# Reshaping a nanobody against gluconokinase

The starting design is a nanobody that sits against a Bacteroidota gluconokinase mainly through its CDR2 and CDR3 loops.

Target: MVENENIIIVMGVSGSGKSTIAKALSKKLGYQFIEGDEFHTKSSINKMKNGIPLNDKDRIPWLKDLSKILFKFKSNGAVLACSALKESYRKILSKNVPANNLIWIYLKCSIKVLERRINRRHHFMPLSLLKSQVNTLEEPKYAVYIKDSLTIKEKIEEILKRIYE

Starting binder: QVQLVESGGGLVQPGGSLRLSCAASGSISDFNKVGWYRQAPGEQRESVASMRREIRPKYADSVKGRFTISRDNAKNTVALQMNSLKPEDTAVYYCHALRLPNLEEYDYWGQGTQVTVSS

Numbering is sequential along each chain, not by an antibody scheme. In CDR2, binder Arg52 and Glu54 form salt bridges with target Glu5 and Lys28, respectively. In CDR3, binder Leu100 and Leu103 lie against target Gln32 and Phe73. All structures and outcomes here are computed predictions, not measurements.

## 1. Positions 55 and 100

The first mutant has glutamine in place of Ile55, which touches target Leu29 and Tyr164, and glycine in place of Leu100, which touches target Gln32, Phe73 and Asn76. With these substitutions, predicted binding appears greatly diminished. No reliable complex emerges, perhaps because both loops surrender hydrophobic contact.

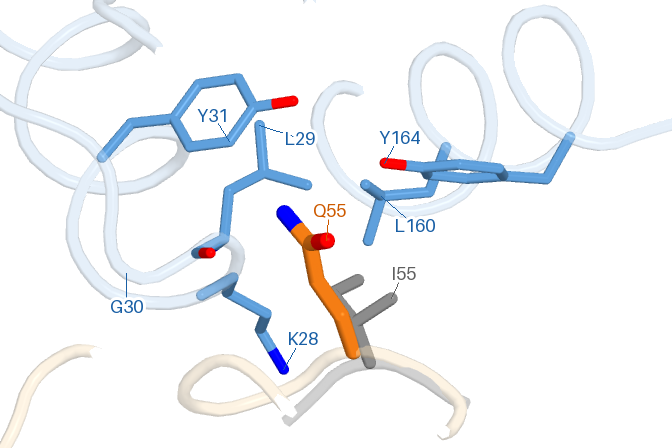
Glutamine (orange) in place of Ile55 (gray), overlaid on the earlier pose, with target Leu29 and Tyr164 (blue). The close-ups each come from a single predicted structure, whose polar contacts are dashed; the text counts only contacts that most of the models share.

## 2. Positions 54 and 100

Isoleucine goes in place of Glu54, the partner of target Lys28, and phenylalanine in place of Leu100, beside target Phe73. Expected affinity is sharply down. The binder's placement is uncertain, but a lost charge pair or an oversized ring could be responsible.

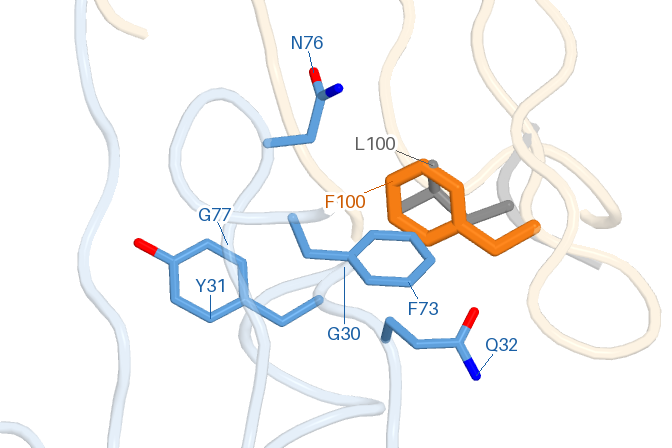
Phenylalanine in place of Leu100, with target Gln32, Phe73 and Asn76.

## 3. Positions 50 and 53

This mutant has threonine in place of Ser50, which makes no steady contact, and asparagine in place of Arg53, which rests on target Gly30. Together they produce a predicted gain in binding, and this becomes the working design. Asn53 keeps that contact and hydrogen-bonds to the backbone of target Lys27. The new bond may help, though Thr50 could contribute indirectly.

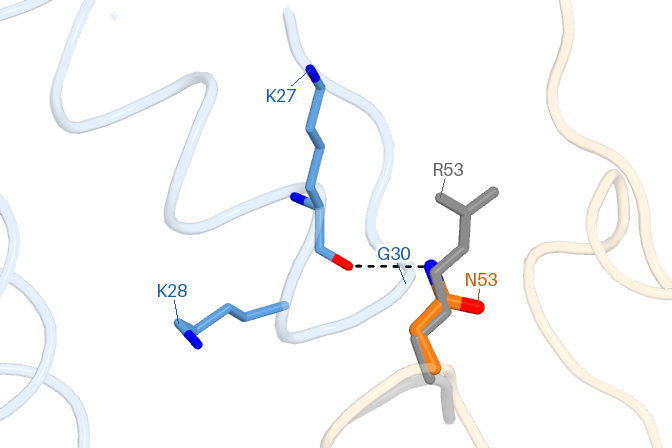
Asparagine in place of Arg53, with target Lys27, Lys28 and Gly30.

## 4. Positions 52 and 53

Glycine goes in place of both Arg52, which bonds to target Glu5, Gly30 and Asn76, and Asn53, which bonds to target Lys27. This mutant should bind about as avidly as the working design, which is retained. The glycines only graze the target, and binder Leu100 leaves target Asn76. Backbone freedom may offset the lost bonds.

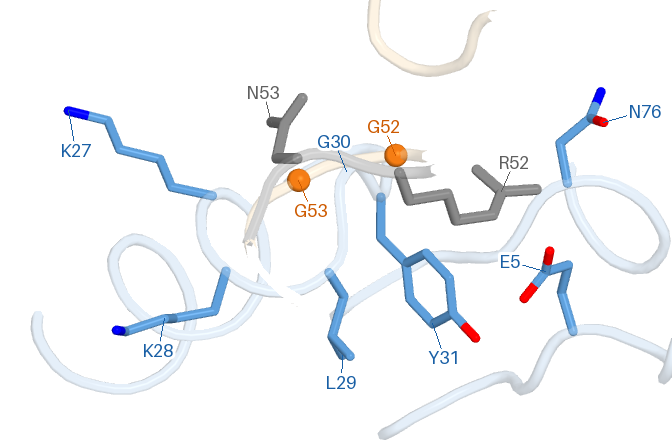
Glycines in place of Arg52 and Asn53, with target Glu5, Lys27 and Gly30.

## 5. Positions 31 and 52

Here methionine stands in place of Phe31, which has no consistent contact, and glycine in place of Arg52, the partner of target Glu5. This is predicted to be a far weaker binder, and it finds no convincing pose. Since mutant 4 tolerates Gly52, the trouble may be Met31, or having Gly52 without Gly53.

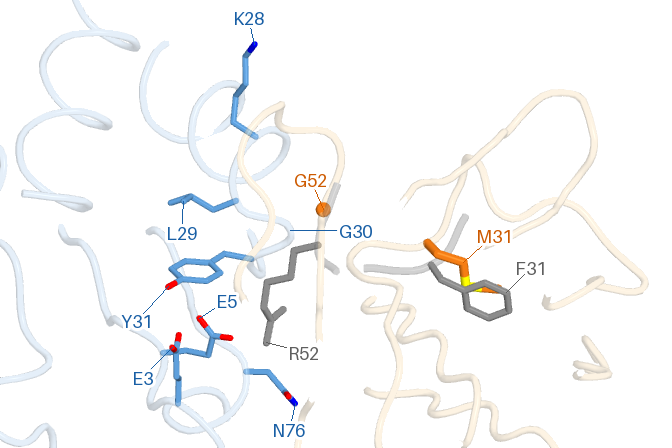
Glycine in place of Arg52 and methionine in place of Phe31, with target Glu5 and Tyr31.

## 6. Positions 53 and 57

Glycine goes in place of Asn53, bonded to target Lys27, and isoleucine in place of Pro57, which has no lasting contact. In their presence, modelled binding appears enhanced, and both are carried forward. Gly53 only brushes the target and Ile57 finds no steady partner, suggesting that they act through loop shape. Nearby, binder Ile55 gains contact with target Lys28, while binder Arg52 trades its hydrogen bond to target Gly30 for another to Asn76.

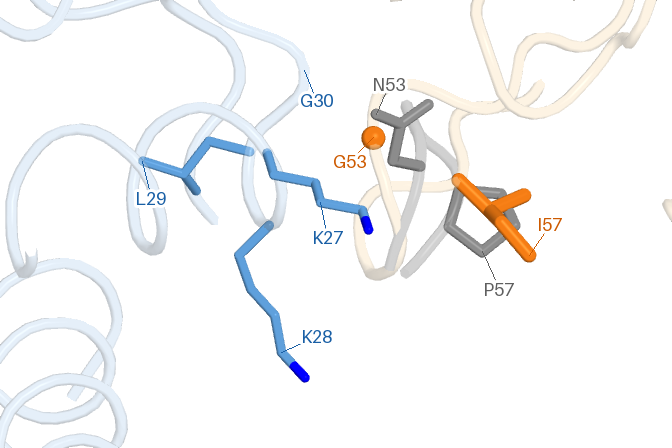
Glycine in place of Asn53 and isoleucine in place of Pro57, with target Lys27 through Gly30.

## 7. Positions 55 and 103

This mutant has lysine in place of Ile55, now against target Lys28 and Leu160, and valine in place of Leu103, against target Gln32, Phe39, Ile69 and Phe73. Computed affinity falls steeply. Val103 keeps most of that packing, but Lys55 has no stable contact. A positive charge may be unwelcome beside target Lys28.

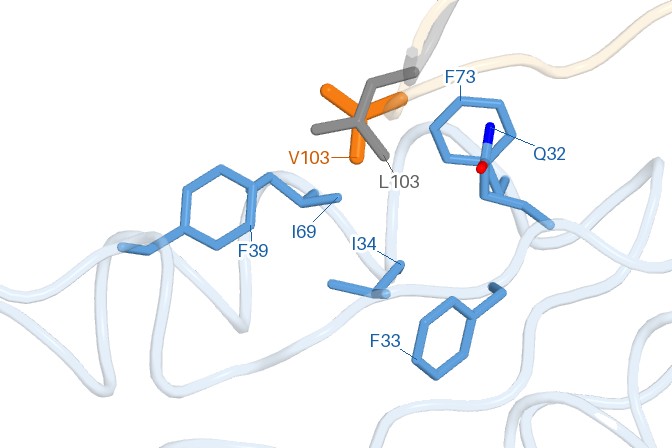
Valine in place of Leu103, with target Ile34, Phe39, Ile69 and Phe73.

## 8. Positions 100 and 103

Asparagine goes in place of Leu100, now touching target Gln32, and glutamine in place of Leu103, on the target's Phe39, Ile69 and Phe73 patch. Introduced into the working design, they produce a large predicted loss in binding. No dependable pose remains, plausibly because polar amides cover an oily surface poorly.

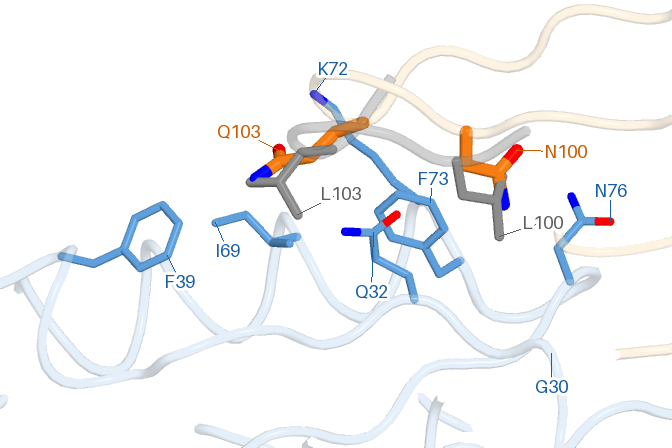
Asparagine in place of Leu100 and glutamine in place of Leu103, with target Gln32, Phe39 and Phe73.

## 9. Positions 100 and 103 again

At those same contacts, glutamine goes in place of Leu100 and tryptophan in place of Leu103. This binder should bind far less avidly than the working design, and it cannot be placed reliably. Tryptophan may be too bulky, or Gln100 too polar.

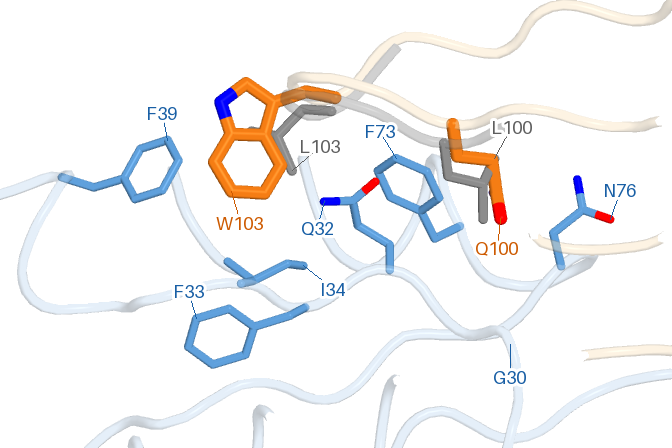
Glutamine in place of Leu100 and tryptophan in place of Leu103, with target Gln32, Phe39 and Phe73.

## 10. Positions 98 and 105

This mutant has serine in place of Leu98, which grazes target Asn76, and glycine in place of Glu105, which hydrogen-bonds to it. It is modelled as a much weaker binder. Neither new residue holds a contact, and binder Arg52 loses some of its grip on target Asn76, suggesting that this asparagine is a valuable anchor.

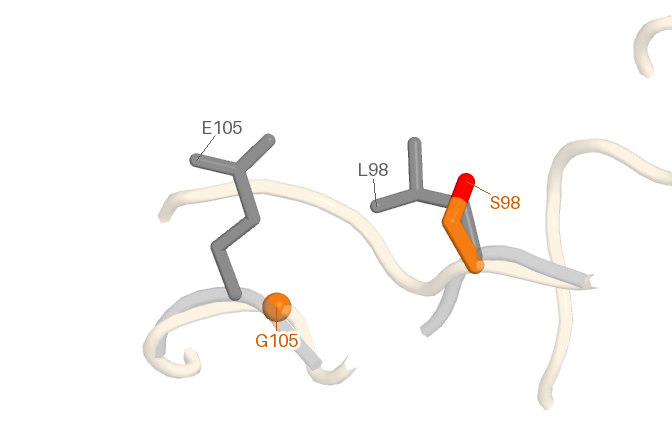
Serine in place of Leu98 and glycine in place of Glu105, with the old binder overlaid on the new pose.

## 11. Positions 52 and 105

Glycine goes in place of Arg52, which contacts target Glu5, Gly30, Tyr31 and Asn76, and glutamine in place of Glu105, also bonded to target Asn76. With both present, predicted binding appears enhanced, making this the working design. Gln105 keeps the hydrogen bond without a charge. Gly52 makes little contact, but binder Arg56 now reaches target Glu5 and the Leu29 backbone, perhaps using the vacated space. Neither substitution can take sole credit.

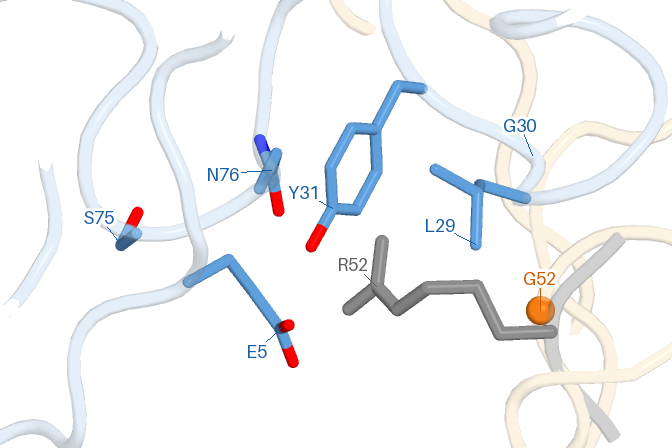
Glycine in place of Arg52, with target Glu5, Tyr31 and Asn76.

## 12. Positions 52 and 100

Arginine goes in place of Gly52, which skims target Lys28 through Gly30, and isoleucine in place of Leu100, which contacts target Gln32, Phe73 and Asn76. Predicted affinity drops sharply. Arg52 recovers its contacts, while binder Arg56 shifts from target Glu5 to Tyr164. Ile100 touches only target Phe73 and loses a backbone hydrogen bond to Gln32, so its different branching may fit poorly.

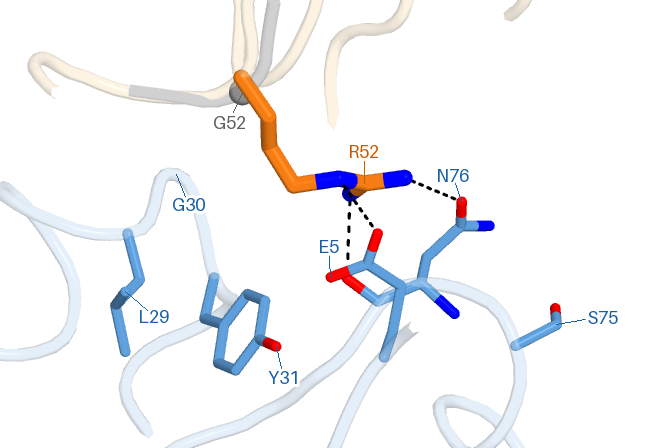
Arginine in place of Gly52, with target Glu5, Tyr31 and Asn76.

## 13. Positions 98 and 103

Valine goes in place of both Leu98, against target Asn76, and Leu103, on the hydrophobic patch. The pair produces a loss in computed binding. Val98 scarcely reaches its partner, and Val103 loses target Phe39 and Ile69. Shorter reach is a plausible cause, although valine does reach those two residues in mutant 7.

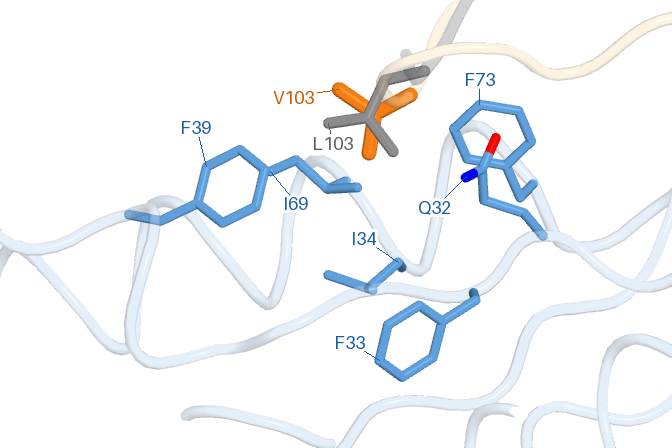
Valine in place of Leu103, with target Phe39, Ile69 and Phe73.

## 14. Positions 54 and 56

This mutant has aspartate in place of Glu54, paired with target Lys28, and phenylalanine in place of Arg56, paired with target Glu5. It should bind less avidly than the working design. The shorter Asp54 loses its salt bridge and backbone hydrogen bond. Phe56 settles against target Leu29 and Tyr164, which apparently cannot make up for the lost polar bonds.

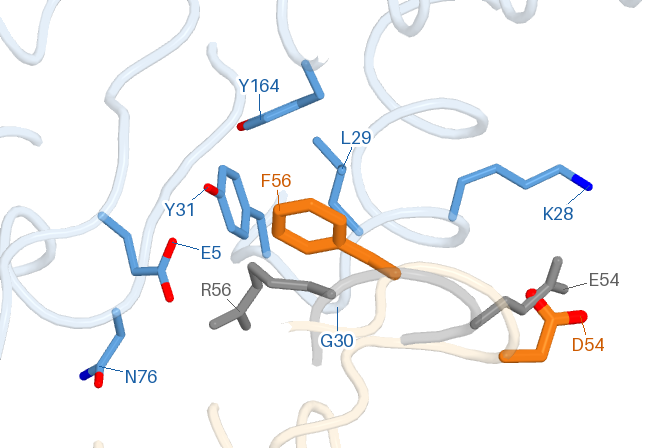
Aspartate in place of Glu54 and phenylalanine in place of Arg56, with target Glu5, Lys28 and Tyr164.

## 15. Positions 53 and 56

Methionine goes in place of Gly53, which skims target Lys27 through Gly30, and lysine in place of Arg56, which contacts target Glu5, Leu29 and Tyr31. The result is predicted to be a far weaker binder, with no trustworthy pose. Methionine may constrain the loop, or lysine may fail to reproduce arginine's hydrogen bonding.

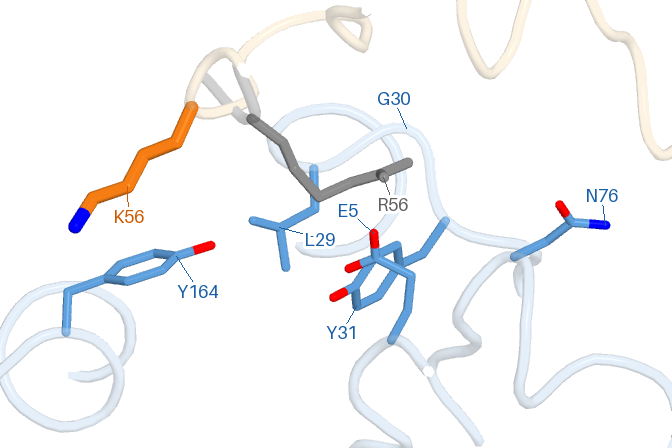
Lysine in place of Arg56, overlaid on the earlier pose, with target Glu5, Leu29 and Tyr31.

## 16. Positions 53 and 58

Tyrosine goes in place of Gly53, beside target Gly30, and arginine in place of Lys58, which forms a salt bridge with target Glu5. In their presence, modelled binding appears greatly diminished. There is no reliable complex to explain why, but with the charge preserved, the bulky tyrosine is the likelier cause.

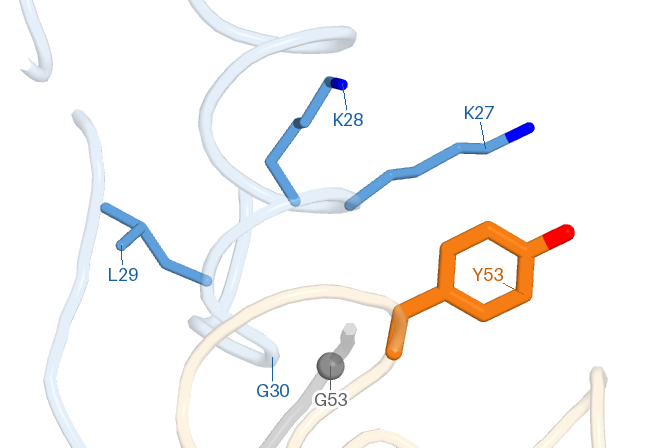
Tyrosine in place of Gly53, with target Lys27 through Gly30.

## 17. Positions 98 and 103 again

This mutant has serine in place of Leu98, against target Asn76, and glycine in place of Leu103, on the hydrophobic patch. Expected affinity is far lower. Ser98 disengages, Gly103 makes only glancing contact, and binder Leu100 loses its packing against target Gln32. CDR3 probably buries too little surface.

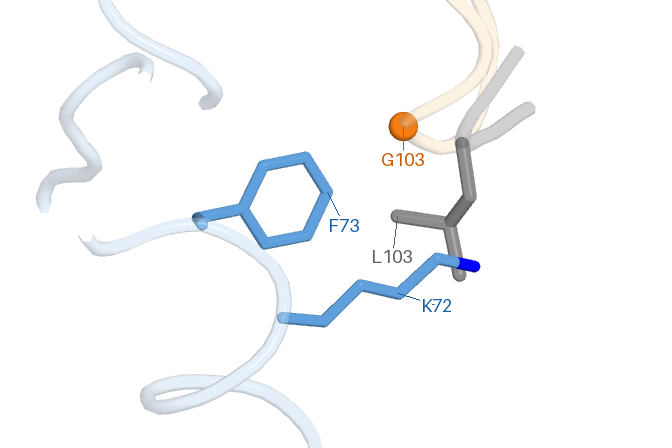
Glycine in place of Leu103, with target Lys72 and Phe73 and the old binder overlaid on the new pose.

## 18. Positions 53 and 98

Tyrosine goes in place of Gly53, beside target Gly30, and arginine in place of Leu98, against target Asn76. Introduced together, they produce a large loss in predicted binding. As in mutant 16, no clear pose emerges, which again casts suspicion on Tyr53, though Arg98 may contribute.

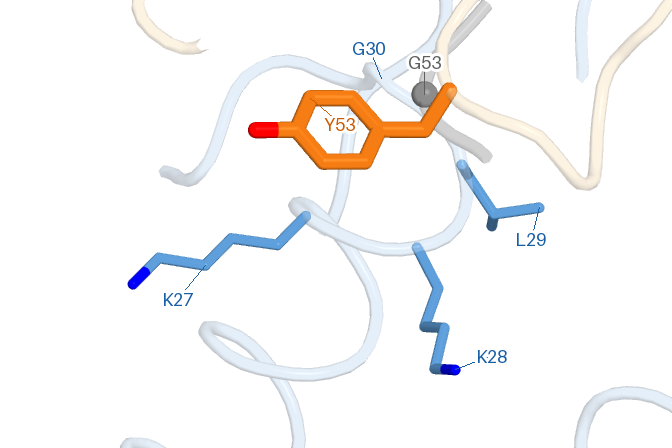
Tyrosine in place of Gly53, with target Lys27, Lys28, Leu29 and Gly30.

## What this target wants

The best design is mutant 11, predicted to bind far better than the start, with moderate confidence in its interface. It carries Thr50, Gly52, Gly53, Ile57 and Gln105.

Final binder: QVQLVESGGGLVQPGGSLRLSCAASGSISDFNKVGWYRQAPGEQRESVATMGGEIRIKYADSVKGRFTISRDNAKNTVALQMNSLKPEDTAVYYCHALRLPNLEQYDYWGQGTQVTVSS

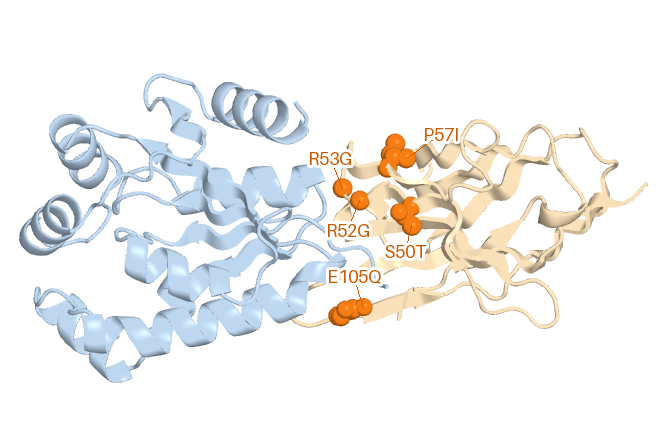
The final complex, with the target pale blue, the binder pale orange and the changed side chains as orange spheres.

In CDR3, the predictions favor leucines: Leu103 against target Phe39, Ile69 and Phe73, Leu100 against target Gln32 and Phe73, and Leu98 against target Asn76. That asparagine also takes a hydrogen-bonding partner, binder Gln105.

In CDR2, they favor glycines at 52 and 53 in this background, a hydrophobic Ile55 against target Leu29 and Leu160, and complementary charges: Glu54 for target Lys28, and Arg56 and Lys58 for target Glu5.

They disfavor shrinking, enlarging or rebranching the CDR3 leucines, putting polar residues there or at 55, breaking the final salt bridges, and adding bulk at 53 beside Gly52. Because every mutant pairs two substitutions, each preference at a single position remains an inference.